# Reviewing a minibinder interface on an AlpA family transcriptional regulator

The surface covered by this binder is mostly helical, with a hydrophobic patch of leucine, valine, methionine and tryptophan bordered by polar side chains, many of them basic. It belongs to an AlpA family transcriptional regulator from Pseudomonadota. The binder, 64 residues long, meets it with two helices and the long, acidic loop between them.

Target sequence: MLSQSNLSAELERALIDRHGPMLPSRVLWKVLGYSSAAAWRQSIRRQTVPVPIFKLEGRSGYFALSRDVAQWMAQQRMTATEAADQKGGMS

Starting binder sequence: VSEKQVLINIARNIKDALVDVARGEDDDEDGKDAPPLSPAEEREEIEQARQTFKDMLRIILRSD

All structures and outcomes here are computed rather than measured, and real binding may differ.

In the starting design, the binder's first helix lays Val6, Leu7, Ile10, Ile14, Ala17, Leu18 and Val21 along a strip running from target Arg77 and Met73 to Val27 and Arg26. The second helix covers target Glu10, Leu11, Leu15, Arg18 and His19. Each trial mutates the current lead and is judged against it, beginning with the starting design.

## The helix bearing target Leu11, Arg18 and His19

Trial 1 combines L18M and D55R, and predicted binding strength seems lower than for the current lead. Binder Leu18 normally rests against target His19 and Val27, while binder Asp55 forms a salt bridge with target Arg18. The variant cannot be placed reliably, so its contacts are unknown. An arginine facing Arg18 plausibly turns attraction into repulsion, but the methionine may also contribute. Neither mutation is kept.

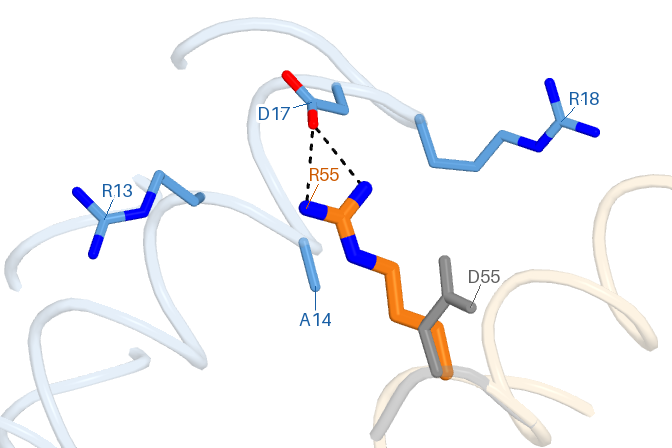
D55R, with the old side chain in gray, the new one in orange, and target Arg13, Ala14, Asp17 and Arg18 in blue. Here and below, any dashes link polar atoms that lie close in one sampled model; the text counts only contacts that most of the models share.

Trial 2 pairs M56F with R62H, which together appear roughly binding-neutral in the prediction. Binder Met56 sits against target Leu11, Leu15 and Met73. Phenylalanine keeps the leucines but trades Met73 for Ala14, and binder Ile14 loses its contact with target Leu15. The salt bridge from binder Arg62 to target Glu10 also goes, and histidine puts nothing lasting in its place. That bridge, near the binder's end, may be too exposed to count for much. The lead is unchanged.

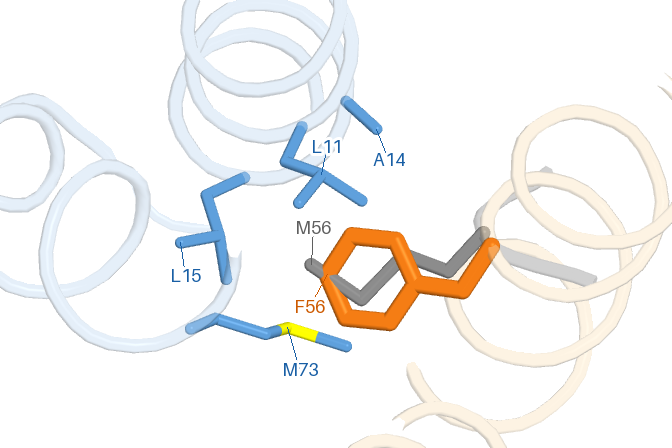
M56F beside target Leu11, Ala14, Leu15 and Met73.

## The hydrophobic patch and its borders

Trial 3 evaluates I10G with D30E, and this binder is predicted to bind more weakly than the current lead. Binder Ile10 fits against target Trp72, Met73 and Gln76, whereas glycine only grazes Met73. In the loop, Glu30 settles against target Ser60, which Asp30 hardly reaches. Binder Leu7 and Asp20 also gain packing, on target Leu7 and Lys30 respectively. Glycine is the likelier cause of the loss, since it removes hydrophobic bulk and tends to loosen a helix, though it is not tested alone. Both mutations are dropped.

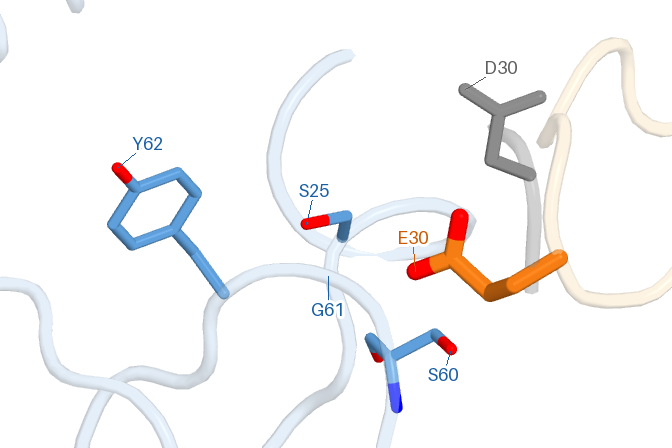
D30E with target Ser25, Ser60, Gly61 and Tyr62.

In trial 4, introducing D33P is an essentially neutral change for predicted binding. Neither aspartate nor proline at this binder loop position holds a lasting contact with the target. The loop apparently tolerates proline's restricted backbone, and the lead retains Asp33.

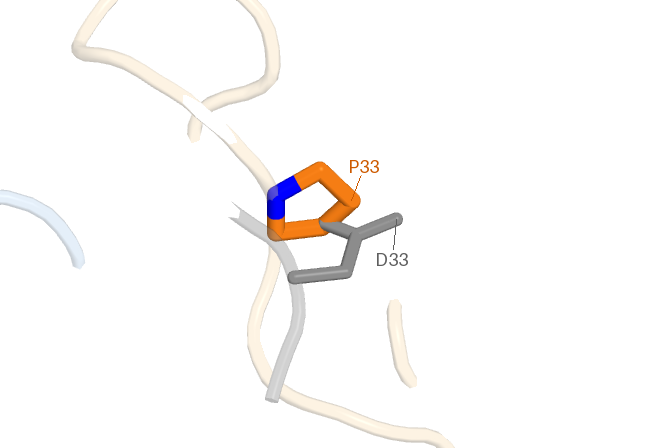
D33P, with the old binder laid onto the new pose and no target residue close enough to draw.

Trial 5 makes A49R, and the computed result is far weaker binding. Binder Ala49, in the second helix, just brushes target His19, and with arginine there is no dependable model of the complex. A reasonable inference is that the space suits a methyl group and cannot take a long, charged chain, particularly near target Arg18. A light contact does not necessarily mean there is room to spare. Ala49 stays.

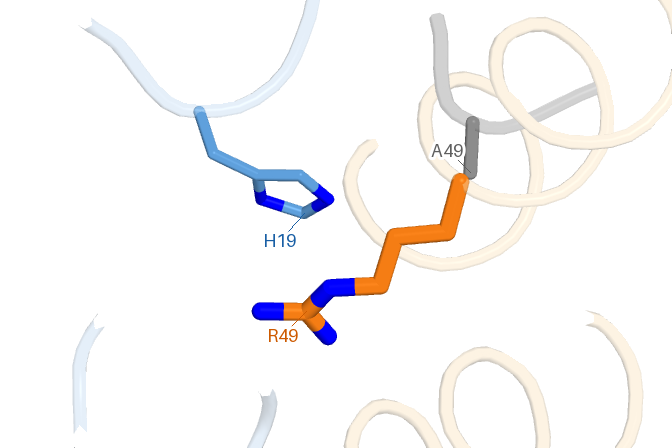
A49R next to target His19.

When M56F is introduced alone in trial 6, the predicted verdict is no appreciable change. As in trial 2, the ring lies on target Leu11, Ala14 and Leu15 and gives up methionine's contact with Met73, while binder Ile14 parts from target Leu15. The site seems to accept either a flexible or an aromatic hydrophobic residue. The matching outcomes also suggest that R62H costs little. The lead keeps Met56.

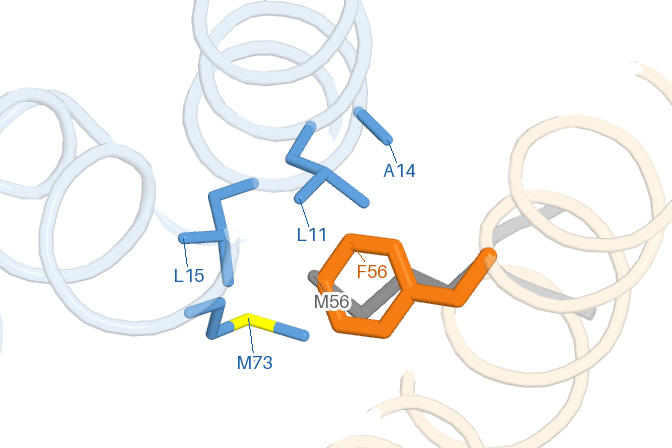
M56F among target Leu11, Ala14, Leu15 and Met73.

## The edges at target Arg77 and Arg41

Trial 7 joins L7Y and K32Y, and modelled binding strength falls below that of the current lead. Binder Leu7 ordinarily nestles against target Met73 and Arg77, while loop residue Lys32 only skims target Ser60. The variant's position is too uncertain for contacts to be assigned. Tyrosine may be too bulky or polar for the leucine's site, but the two effects cannot be separated. Neither is carried forward.

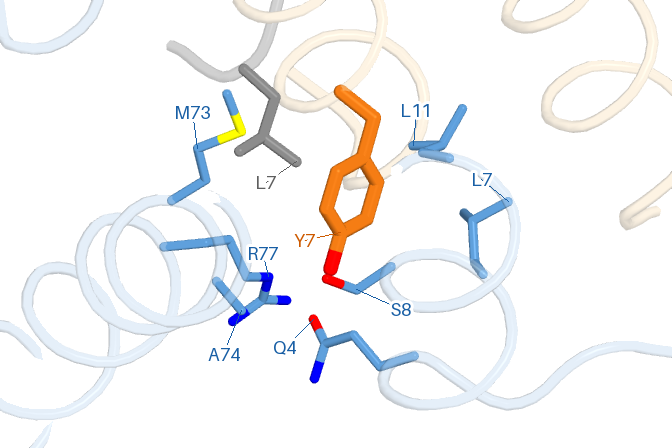
L7Y with nearby target residues, including Leu7, Leu11, Met73 and Arg77.

Taken on its own in trial 8, E3Q appears to leave predicted binding about the same. Binder Gln3 lies against target Arg77 and hydrogen-bonds to Thr81, just as Glu3 does. Elsewhere, binder Asp33 picks up a hydrogen bond to target Ser60. Because an amide of similar length preserves the contacts, the negative charge seems dispensable despite the neighboring arginine. Glu3 remains in the lead.

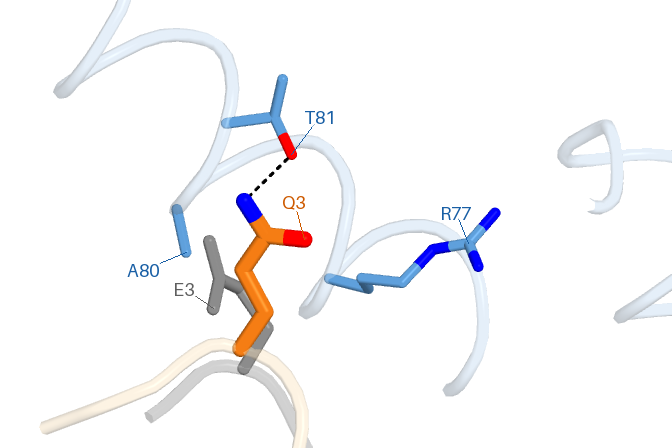
E3Q alongside target Arg77, Ala80 and Thr81.

Trial 9 evaluates E29T, and this binder is expected to bind about as strongly as the current lead. Binder Glu29 forms a salt bridge with target Arg41, and the shorter, uncharged threonine makes no persistent contact. In this design the bridge seems to add little, perhaps because water competes for both charges. The mutation is not adopted.

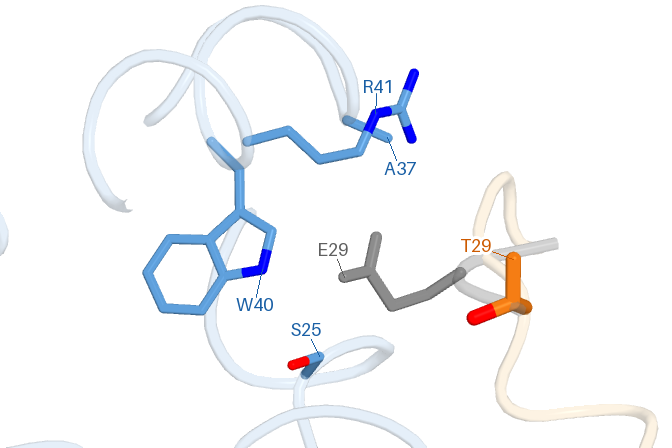
E29T with target Ser25, Ala37, Trp40 and Arg41.

## From target Arg18 to Arg26 and Lys30

In trial 10, introducing L18Y with D26A is an improvement for predicted binding. Binder Tyr18 covers target His19 and Val27, as leucine does, and binder position 26 stays in marginal contact with target Arg26 as either aspartate or alanine. Binder Asp28 newly leans on Arg26. The aromatic ring may offer the histidine a broader face, or the loop may settle differently with one fewer acid, but neither mutation can be credited alone. Both enter the current lead.

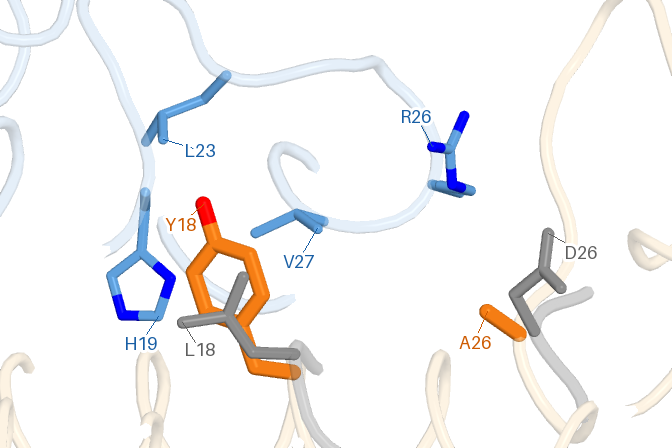
L18Y and D26A with target His19, Leu23, Arg26 and Val27.

Trial 11 makes D27E, and the computed result is tighter binding. Binder residue 27 hydrogen-bonds through its backbone to target Trp29 both before and after. The gains come at binder Glu29, which adds hydrogen bonds to target Ser25 and Trp40 and packing against Ile44, while binder Asp28 eases off target Arg26. Lengthening the acid by one methylene seems to reseat the loop, so that a nearby residue fits better. Glu27 is carried forward.

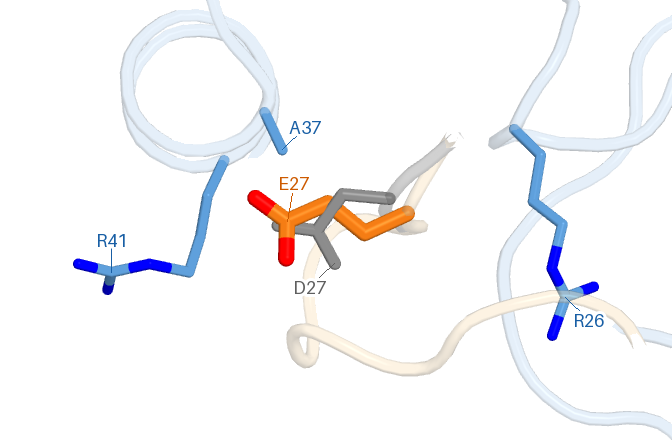
D27E near target Arg26, Ala37 and Arg41.

With K15Q in trial 12, the verdict for predicted binding is essentially no change. Binder position 15 lies in the first helix, but neither lysine nor glutamine engages the target consistently, which probably explains why removing the charge matters so little. The lead keeps Lys15.

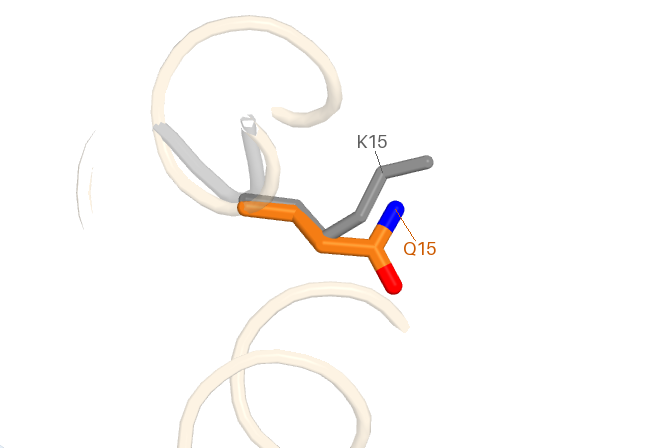
K15Q, with no target residue near enough to be shown.

Trial 13 combines D28T and Q48Y, and predicted binding strength is far lower than for the current lead. In the binder's second helix, Gln48 both lies against target Arg18 and hydrogen-bonds to it; tyrosine retains only the packing. In the loop, Thr28 rests on target Arg26, replacing Asp28's glancing contacts with Ser25, Arg26, Ala37, Ser60 and Gly61.

Binder Thr52 gains contact with target Arg18, but binder Glu29 leaves target Gly61 and Tyr62, and binder Ala34 leaves Arg26. The missing hydrogen bond, the removal of an acid near Arg26 and the shifted loop could each contribute. Both mutations are set aside.

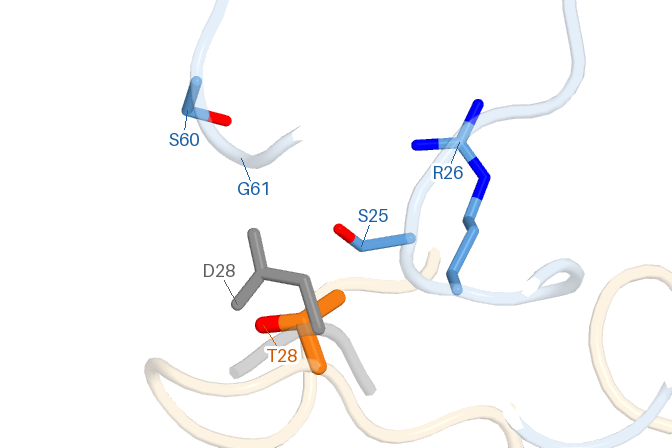
D28T with target Ser25, Arg26, Ser60 and Gly61.

Taken together in trial 14, D20G and D55H appear to disfavor binding strongly in the prediction. Each removes a salt bridge, from binder Asp20 to target Lys30 and from binder Asp55 to target Arg18. Gly20 has no stable partner, and His55 lies against target Ala14. Although binder Thr52 gains packing on Arg18, the loop loses Glu27's backbone bond to target Trp29 and Glu29's contacts with target Trp40 and Ile44. Losing a charge pair on each helix plausibly unsettles the wider interface, and glycine may weaken the first helix too. The lead stands.

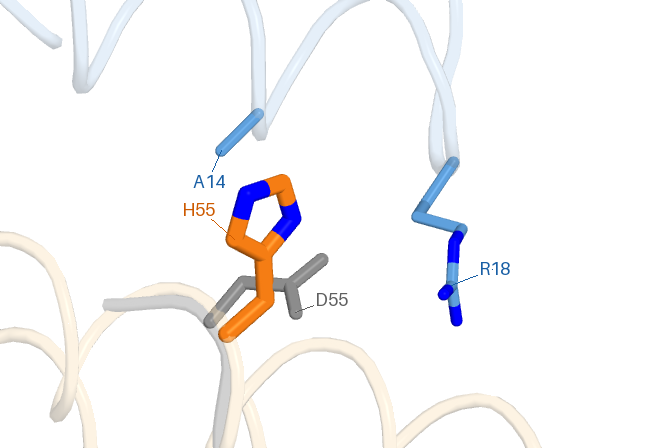
D55H beside target Ala14 and Arg18.

Trial 15 evaluates D55T alone, and this binder is modelled as binding more weakly than the current lead. Threonine gives up the salt bridge to target Arg18 and scarcely reaches Ala14. A new hydrogen bond from binder Asp28 to target Ser60 evidently does not compensate. This is the cleanest evidence that position 55 benefits from an acid, and it agrees with the paired trials that place arginine or histidine there. Asp55 is retained.

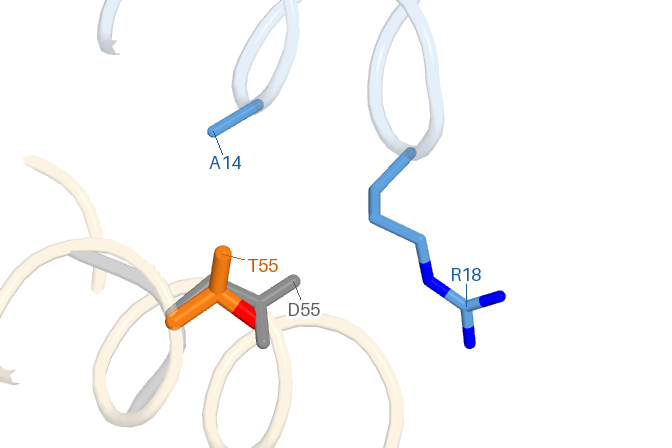
D55T beside target Ala14 and Arg18.

In trial 16, introducing A17L is a major setback for predicted binding. Binder Ala17 is tucked against target Val27 and Lys30, and the leucine variant yields no trustworthy bound arrangement. The first helix probably passes so close to the target here that a larger side chain holds the surfaces apart, however suitable its hydrophobic character. Ala17 stays.

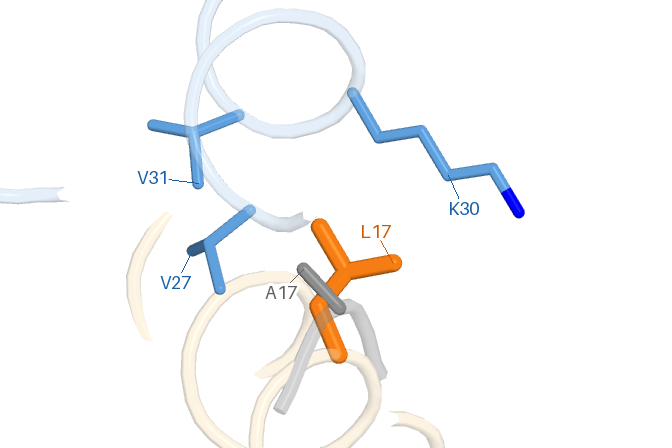
A17L with target Val27, Lys30 and Val31.

## The binder's loop and first helix

Trial 17 makes E27M, and computed binding is much weaker. Methionine has no lasting target contact, so Glu27's backbone hydrogen bond to target Trp29 disappears. Binder Glu29 loses its bonds to target Ser25 and Trp40, and binder Val6 comes away from target Gln76. New packing of binder Val21 on target Val27 and binder Thr52 on target Arg18 does not make up the difference. Both acids tried at position 27 support the backbone bond, suggesting that negative charge helps position the loop on this basic surface. Glu27 remains.

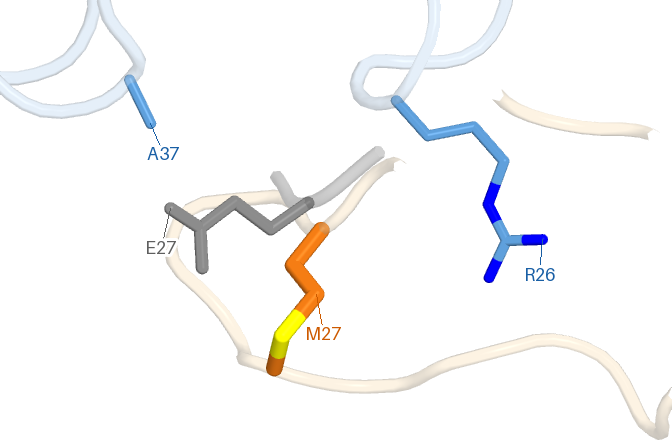
E27M near target Arg26 and Ala37.

When V1S and D33P are introduced in trial 18, the predicted verdict is improvement. Binder residue 1 has no regular target contact in either form, and residue 33 makes a backbone hydrogen bond to target Arg26 as either aspartate or proline. Binder Ile14 and Ala34 lose packing on target Met73 and Arg26 respectively, so the contacts do not explain the gain. Proline might stiffen a loop that now engages Arg26, but it is neutral in the earlier design of trial 4, and V1S is not tested alone. Both mutations join the current lead.

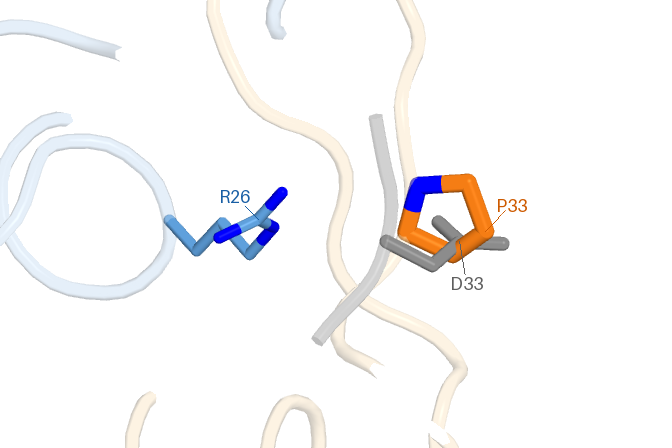
D33P next to target Arg26.

Trial 19 pairs V6D with Y18T, and expected binding strength is far below that of the current lead. Binder Val6 sits against target Gln76 and Ala80, whereas aspartate holds neither. Thr18 touches and hydrogen-bonds to target His19 but lacks tyrosine's reach to Val27, and binder Thr52 loses both its bond and its packing with His19. Binder Asn13 gains a bond to the backbone of target Lys30, and binder Ile14 returns to target Met73. Lost nonpolar coverage at either mutated site could account for the result, with the new His19 bond merely replacing an old one. Neither mutation is kept.

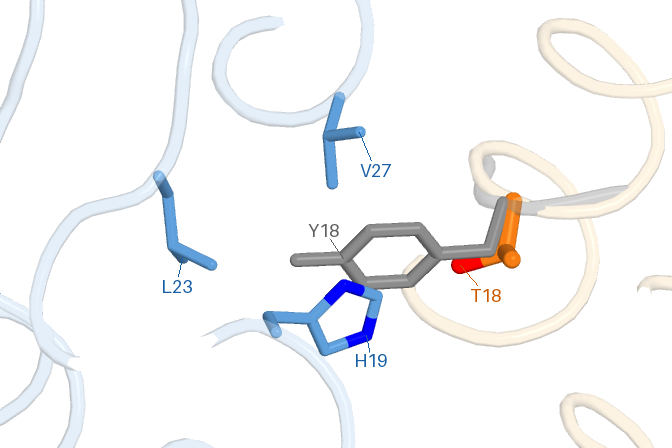
Y18T with target His19, Leu23 and Val27.

## The whole interface

The best design is the lead from trial 18, carrying V1S, L18Y, D26A, D27E and D33P. It is predicted to bind far better than the starting design, and its interface is modelled with confidence.

Final binder sequence: SSEKQVLINIARNIKDAYVDVARGEAEDEDGKPAPPLSPAEEREEIEQARQTFKDMLRIILRSD

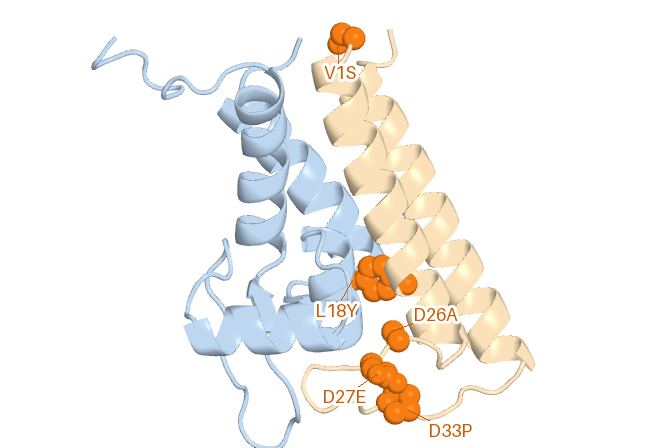
The final complex, with the target in pale blue, the binder in pale orange, and side chains that differ from the start as orange spheres.

The predictions favor a hydrophobic center supplied by both binder helices. Val6, Leu7 and Ile10 cover the area around target Met73 and Gln76, while binder Ile14, Met56 and Ile59 cover the area around target Leu11 and Leu15. Position 56 accepts methionine or phenylalanine. Tyrosine is the best-supported choice at position 18, spanning target His19 and Val27 while binder Thr52 bonds to the histidine, although every mutation there comes with a second one. Positions 17 and 49 appear to need small side chains.

Around that center, the predictions favor acids facing the target's basic residues: Asp55 opposite Arg18 and, on less direct evidence, Asp20 opposite Lys30 and Asp28 opposite Arg26. Glutamate is preferred at binder position 27, apparently helping Glu29 settle against target Ser25, Trp40 and Ile44. Ser1 and Pro33 are favored as a pair. The charges at binder positions 3, 15 and 62 seem to matter little, while the tolerance at position 29 is seen only before Glu27 is in place.

The changes that the predictions argue against are added bulk at binder positions 17 and 49 and loss of the acid at 27 or 55. With the caution due to paired mutations, they also discourage aspartate at 6, tyrosine at 7 or 48, glycine at 10 or 20, and threonine at 18 or 28.